# Edits to a minibinder against a sigma-70 factor

The target was a sigma-70 family RNA polymerase sigma factor from Chromatiaceae.

Target sequence: MSAHGFGRPIAPEIIKAAQRGQPDALKRFYSHFADAVLRLCSGMLGSAEDGRDLTQDIFIKAFACLADIKQPLAVGGWLKQLSVRLALDTLRQRNRQQQLSDDESDNISDQSWNSAIDSLTRLDDVERIMAVLSEQQRVLVWLYAVEGYSHQQLAELLQLSEQNVRQQYRRALTKLATQLKQGEL

Starting binder sequence: MSEEAVRKRIEYFKKYGVKEEIFIEYFNLSSESLKEFFNKAFEKFKGYSFPEFIGKILEEGEEKLGEKEQKKLLIFLFFLVFYGLSNQ

A model of the two together, with the target as the first chain:
């Protein structure tokens, strides 16, 4: 169970108050998850500026839908799923592709590595580093390595075979490794 | 696992901007079976170019590791590469 990012615990009382529209609770809900949403959006879109814009849109939608959540303790997973869906919609509209199905289950496993990347990376570094990858590769790498999606979940989201997902992941990491310069020591 | 072997891996990744304490931190998040796999794969592929080294270790992991450990290997190598890039 991750104590970081979307898995970071938040008191159910805060979520219930936010569901009733209490301004202080809405502010605490936003502050609690804003960095996680921003990092997800920036990584998937390859742009810190676009990530900030989408983050605002996500929270506007989240505030409108928050009252519909049946289990306040599941709010982190719910927000993550909303964020991924809206980021994928944004990417599809850039490429005029058909919208992917949103029937994905909430079987996203938590990754202990998420806290490490959150503590070491800056938004500017994410944008620069991810820019060398194709859009599909950015989505694969970010959702798999950072957000903890399985190969099966990614294959369904992107309408690829699991083998193709693994192959693209290997190609993406190899492409990033090619950008590293050997130090002159 | 020997201290000499760990040090050799640290020195290898240091050439790509991964500081000793960062390598140790990420490596210690790995299970003992994953550490053992990585140690053997490192010795097998260390003579290749860095991108080929990464690709070959991942390919070897697909053959020899279960799905959970394959995911952790990918994540481990991703964070090392990402950290190196963020410091250049």
């Amino acid at each position: 169970m991750s104590a970081h990012g979307f898995g970071r615990p938040i008191a159910p009382e805060i979520i219930k108050a936010a569901q009733r529209g209490q301004p202080d609770a809405l502010k605490r809900f936003y502050s609690h998850f804003a960095d996680a949403v921003l990092r997800l959006c920036s990584g998937m879109l390859g742009s810190a500026e676009d990530g900030r814009d989408l983050t605002q849109d996500i929270f506007i939608k989240a505030f409108a839908c928050l009252a519909d959540i049946k289990q306040p303790l599941a709010v982190g997973g719910w927000l993550k799923q909303l964020s991924v869906r809206l980021a994928l919609d944004t990417l599809r509209q850039r490429n005029r592709q058909q919208q992917l199905s949103d029937d994905e289950s909430d079987n996203i496993s938590d990754q202990s590595w998420n806290s490490a990347i959150d503590s070491l990376t800056r938004l500017d570094d994410v944008e620069r580093i991810m820019a060398v990858l194709s859009e599909q590769q950015r989505v694969l790498v970010w959702l798999y390595a950072v957000e903890g999606y399985s190969h099966q979940q990614l294959a369904e989201l992107l309408q690829l075979s699991e083998q193709n997902v693994r192959q693209q992941y290997r190609r993406a990491l190899t492409k990033l490794a090619t950008q590293l310069k050997q130090g002159e020591l | 696992m020997s201290e000499e072997a760990v040090r050799k891996r640290i020195e290898y990744f240091k050439k790509y901007g991964v500081k000793e304490e960062i390598f140790i931190e990420y490596f210690n998040l790995s299970s003992e079976s994953l550490k053992e796999f990585f140690n053997k794969a490192f010795e097998k592929f260390k003579g290749y170019s860095f991108p080929e080294f990464i690709g070959k270790i991942l390919e070897e992991g697909e053959e020899k590791l279960g799905e959970k450990e394959q995911k952790k290997l990918l994540i481990f190598l991703f964070f090392l590469v990402f950290y190196g890039l963020s410091n250049q």

All structures and binding effects here were computed, not measured, and would need experimental confirmation.

Design 1. P51D in helix 4 and F79L in helix 5 gave lower predicted affinity than the starting binder, which remained the baseline. P51 had rested against target T178, and F79 against target W113 and I117. The variant could not be placed reliably on the target, and the two edits' effects could not be separated.

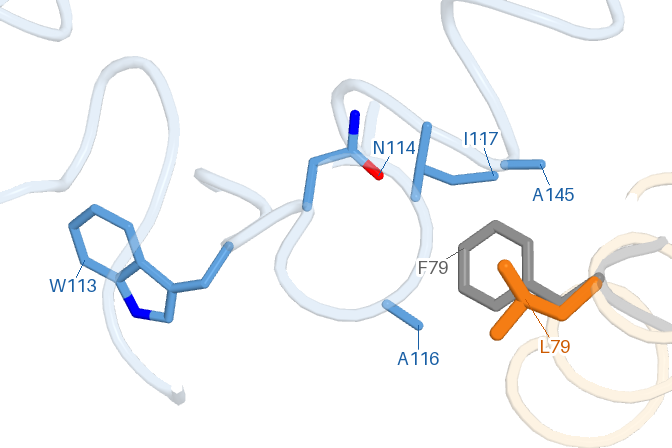
F79L near target W113 and I117, with the old side chain gray, the new one orange and target residues blue. These views use one predicted model apiece and draw its polar contacts as dashes; the description keeps to bonds found in a majority of the models.

Design 2. G55Y in helix 4 and K71W in helix 5 were predicted to be strongly deleterious together. G55 had only grazed target R170 and T174, while K71 had packed against target Y144 and hydrogen-bonded to the target backbone at G148 and Y149. No dependable complex emerged, but crowding or loss of the lysine's bonds was plausible.

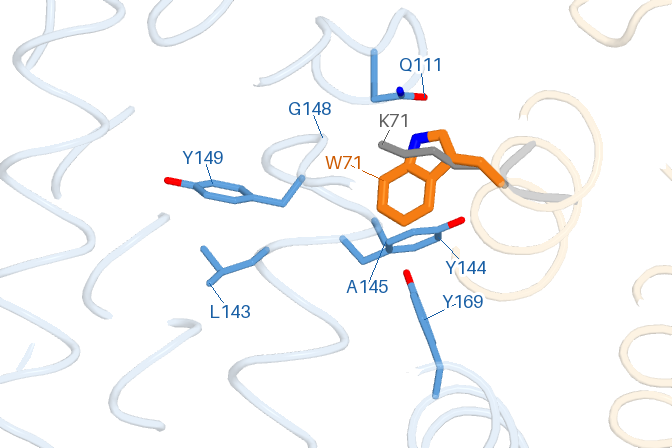
K71W overlaid on the baseline pose, near target Y144, G148 and Y149.

Design 3. Combining F79L with V81F, both in helix 5, made a much poorer predicted binder. V81 had occupied a hydrophobic patch formed by target L173, L176, A177 and L180, and F79 had met target W113 and I117. The new arrangement was too uncertain for contacts to explain the drop.

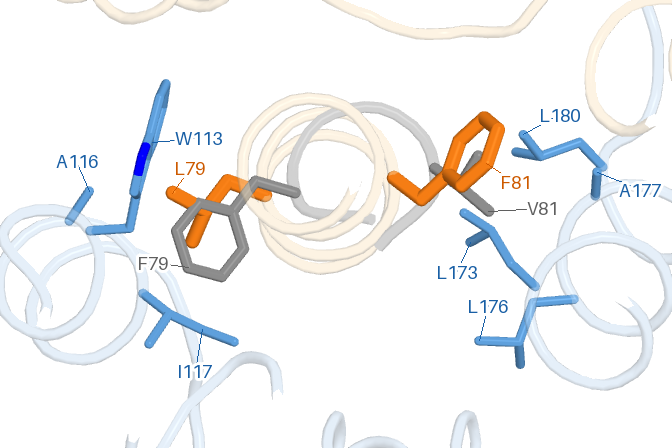
V81F and F79L overlaid on the baseline pose, near target W113, I117, L173 and L180.

Design 4. L29F in helix 2 was predicted to be neutral and was not kept. The leucine had touched target W113, whereas the phenylalanine met target M1, and binder L58 lost target L173. These shifts apparently mattered little or cancelled out.

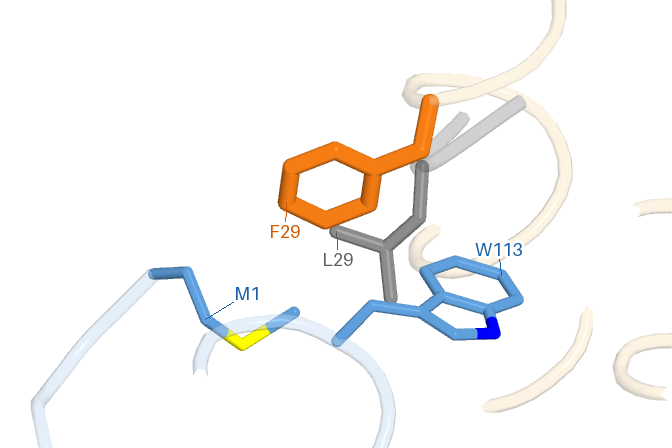
L29F with target M1 and W113.

Design 5. With L77Y and F78M in helix 5, predicted affinity was far lower. L77 had only brushed target L173, but F78 had nestled among target I117, V141, A145, L173 and L176. Losing that ring may have been costly, although the variant had no trustworthy pose and the tyrosine could also have contributed.

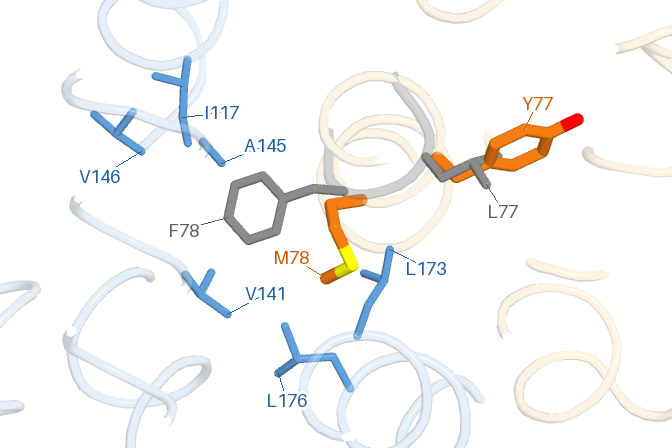
F78M and L77Y overlaid on the baseline pose, near target V141, A145 and L173.

Design 6. K71A alone was predicted to diminish binding sharply. Alanine lacked both the long chain that had lain against target Y144 and the amino group that could donate hydrogen bonds to the target backbone at G148 and Y149. Although the resulting complex was uncertain, this single edit suggested that the lysine was an anchor.

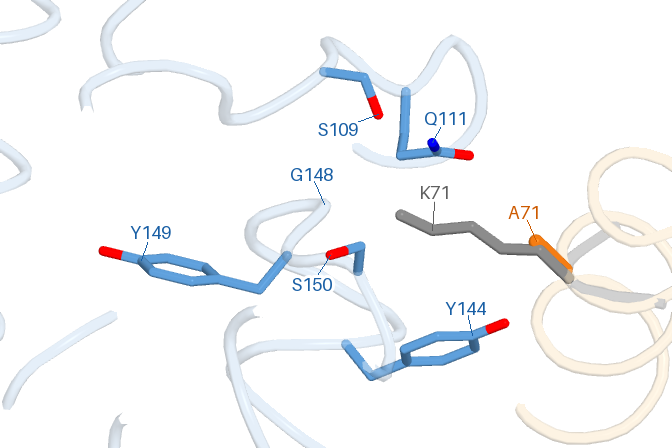
K71A overlaid on the baseline pose, near target Y144, G148 and Y149.

Design 7. Y16Q in helix 1 plus L58W in helix 4 produced a far poorer predicted binder. Y16 had covered target L180 and Q182, and L58 had fitted against target R170 and L173. Lost aromatic packing or excess bulk might have been responsible, but no reliable structure distinguished them.

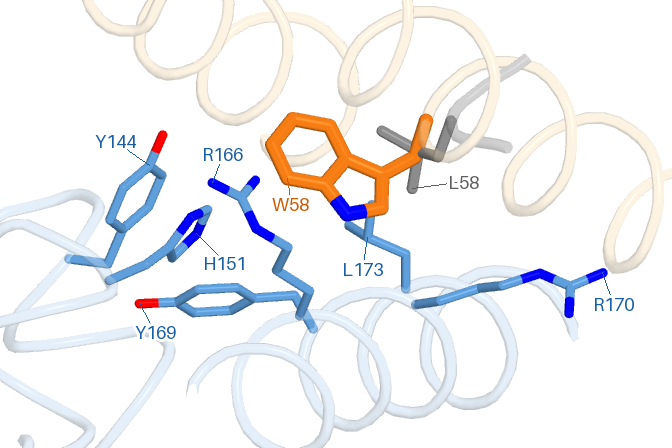
L58W near target R166, Y169, R170 and L173.

Design 8. S86G, near the end of helix 5, was predicted to be deleterious, leaving the starting binder as the baseline. The serine had contacted target D125, and the variant's placement was unclear. Glycine could have cost that contact or loosened the helix through its greater backbone freedom.

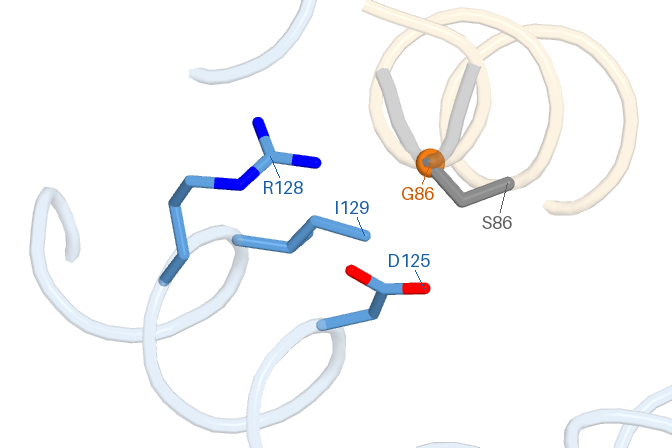
S86G near target D125, R128 and I129.

Design 9. V81F by itself was predicted to boost binding greatly and became the baseline. The ring met the same target residues as valine (L173, L176, A177 and L180), probably filling the patch more fully. Binder I75, L77 and F79 gained packing, though I54 lost some and K71 lost its bond to target G148. Design 3 differed from this one only by F79L, which implicated that edit in the earlier result.

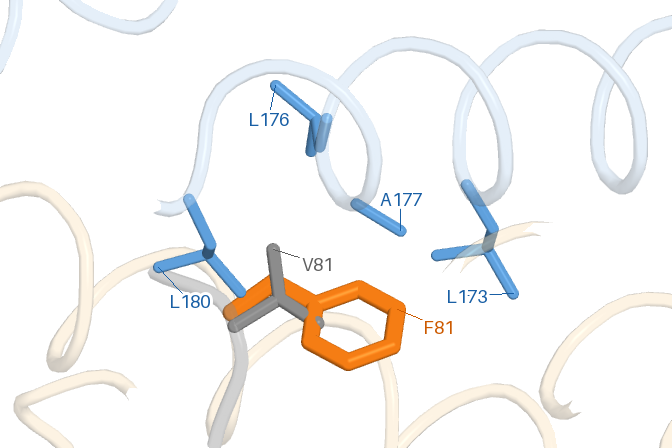
V81F with target L173, L176, A177 and L180.

Design 10. L74D in helix 5, with the reversion F81V, gave higher predicted affinity and became the baseline. The aspartate kept leucine's contacts with target Y144 and Y169 and added a hydrogen bond to target Y144, while V81 stayed on its hydrophobic patch. Only L74D now separated this design from the start, so it accounted for the gain over that sequence. A carboxylate's ability to accept a bond from a tyrosine hydroxyl offered a likely reason.

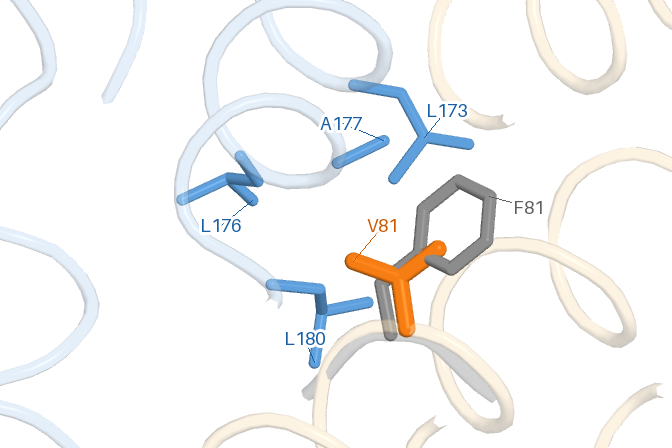
F81V with target L173, L176, A177 and L180.

Design 11. K15H in helix 1 left predicted affinity about the same and was not carried forward. Histidine added packing against target Q182, while binder I75 lost target A145. Both residues at position 15 made a backbone-to-backbone hydrogen bond with target G183, an interaction that needed no particular side chain.

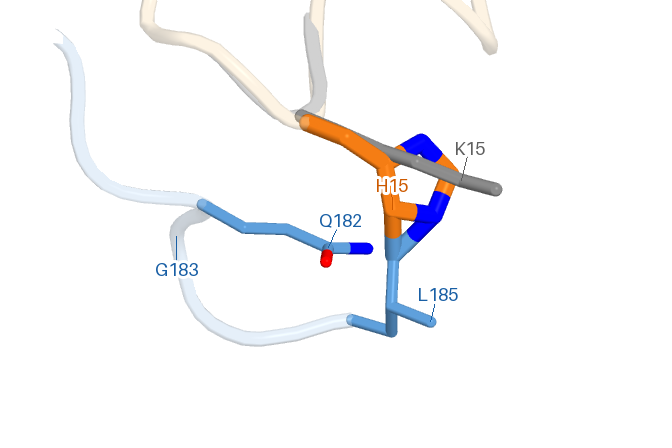
K15H near target Q182 and G183.

Design 12. Q70I and F78I in helix 5 were together predicted to diminish binding. Position 70 stayed at the margin of the interface. I78 retained target V141, A145 and L173 and gained Y169, but lost V146 and L176, and binder F82 changed partners. A short, branched side chain may have filled the pocket less well than a ring, though neither edit was tested alone.

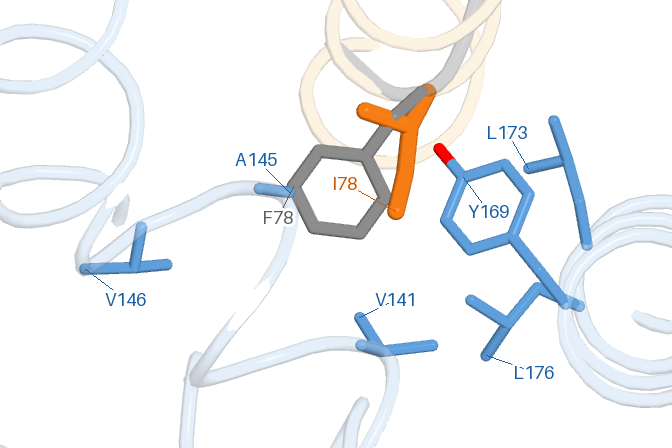
F78I among target V141, A145, V146, Y169, L173 and L176.

Design 13. I22E in helix 2 was predicted to be beneficial and joined L74D in the baseline. Isoleucine had made no consistent contact, whereas glutamate formed a salt bridge with target R122. Binder Y83 and S86 also engaged that arginine, by packing and hydrogen bonding respectively. This network apparently outweighed the packing lost at target W113, L120 and V126.

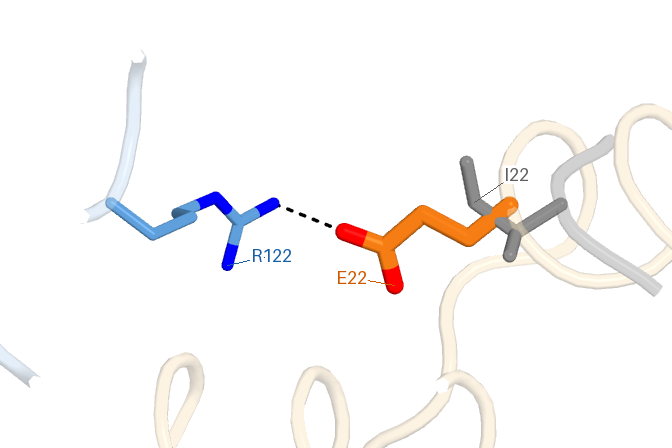
I22E with target R122.

Design 14. E62R in helix 4, paired with F79L, yielded a poorer predicted binder. The charge reversal removed a salt bridge with target R170 and put a positive charge beside target R166. L79 kept target I117 but no longer reached V146. Both repulsion and reduced packing could have contributed.

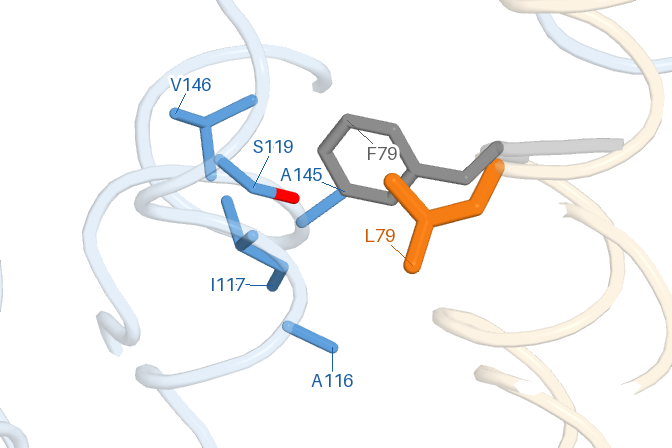
F79L near target I117, A145 and V146.

Design 15. After E59D in helix 4 and F82Q in helix 5, predicted affinity was lower. D59 formed a salt bridge with target R170, which the glutamate had hardly touched. Q82 exchanged the ring's packing against target R122 and I129 for contact with target L123 and a bond to the target backbone at D124. Binder S86 also lost its bond to target D125. The new polar contacts seemingly did not repay these losses.

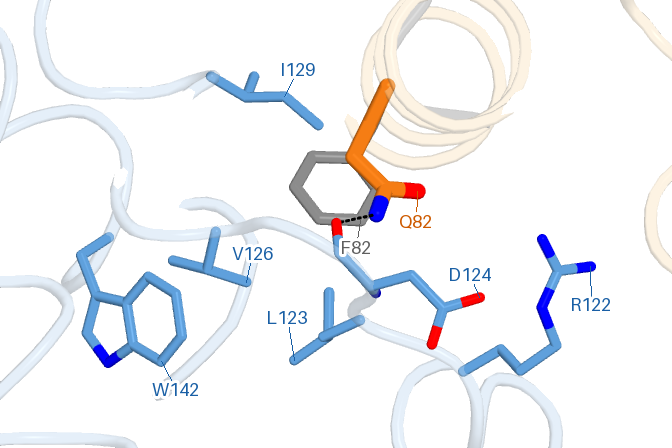
F82Q near target R122, L123, D124 and I129.

Design 16. E22K with F79S was predicted to be neutral, so the baseline stood. K22 formed a salt bridge with target D118, replacing the glutamate's bridge to target R122. S79 traded packing against target I117 and V146 for a hydrogen bond to the target backbone at A116. These new partners may have offset the losses, but neither edit was shown to be neutral alone.

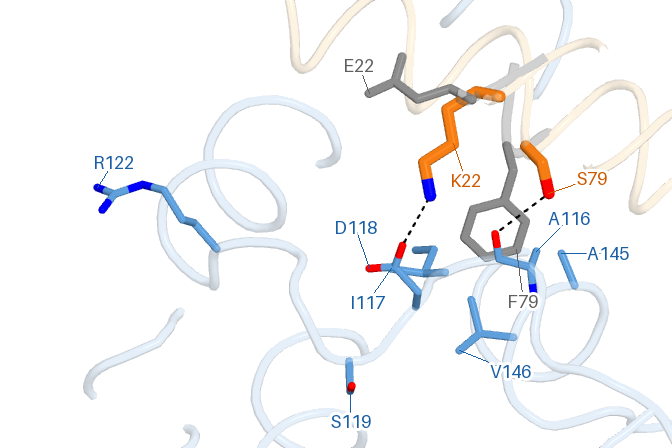
F79S and E22K near target A116, I117, D118 and R122.

The best overall was design 13, which carried I22E and L74D. It was a far better predicted binder than the start, with a confidently modelled interface.

Final sequence: MSEEAVRKRIEYFKKYGVKEEEFIEYFNLSSESLKEFFNKAFEKFKGYSFPEFIGKILEEGEEKLGEKEQKKLDIFLFFLVFYGLSNQ

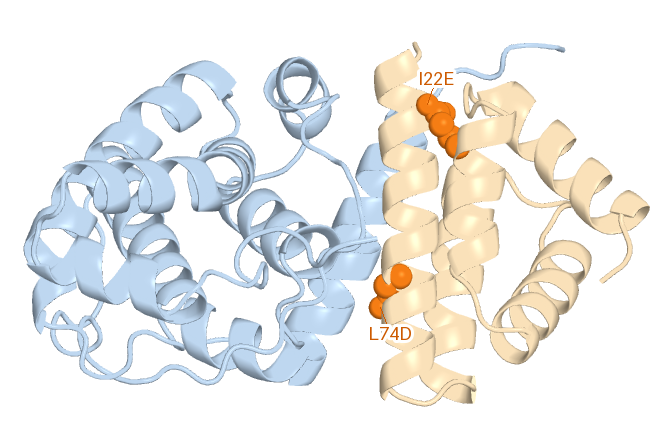
The final complex, with the target pale blue, the binder pale orange and the I22E and L74D side chains as orange spheres.

The predictions favored an interface carried by binder helix 5, with hydrophobic side chains at its center: F78 against target V141, A145 and L173, probably F82 against target I129, and valine or phenylalanine at position 81. Phenylalanine there was strongly preferred alongside L74 but was never tried with D74. Around this center, they favored polar side chains with matching partners: K71 for the target backbone near Y149, D74 for target Y144, E22 for target R122, S86 for target D125 and probably E62 for target R170.

They disfavored alanine at binder position 71, glycine at 86 and leucine at 79, although serine at 79 was tolerated alongside K22. Paired edits argued more tentatively against replacing the rings at 16, 78 or 82, adding large aromatics at 55, 58, 71 or 77, or placing a positive charge at 62 beside the target's arginines.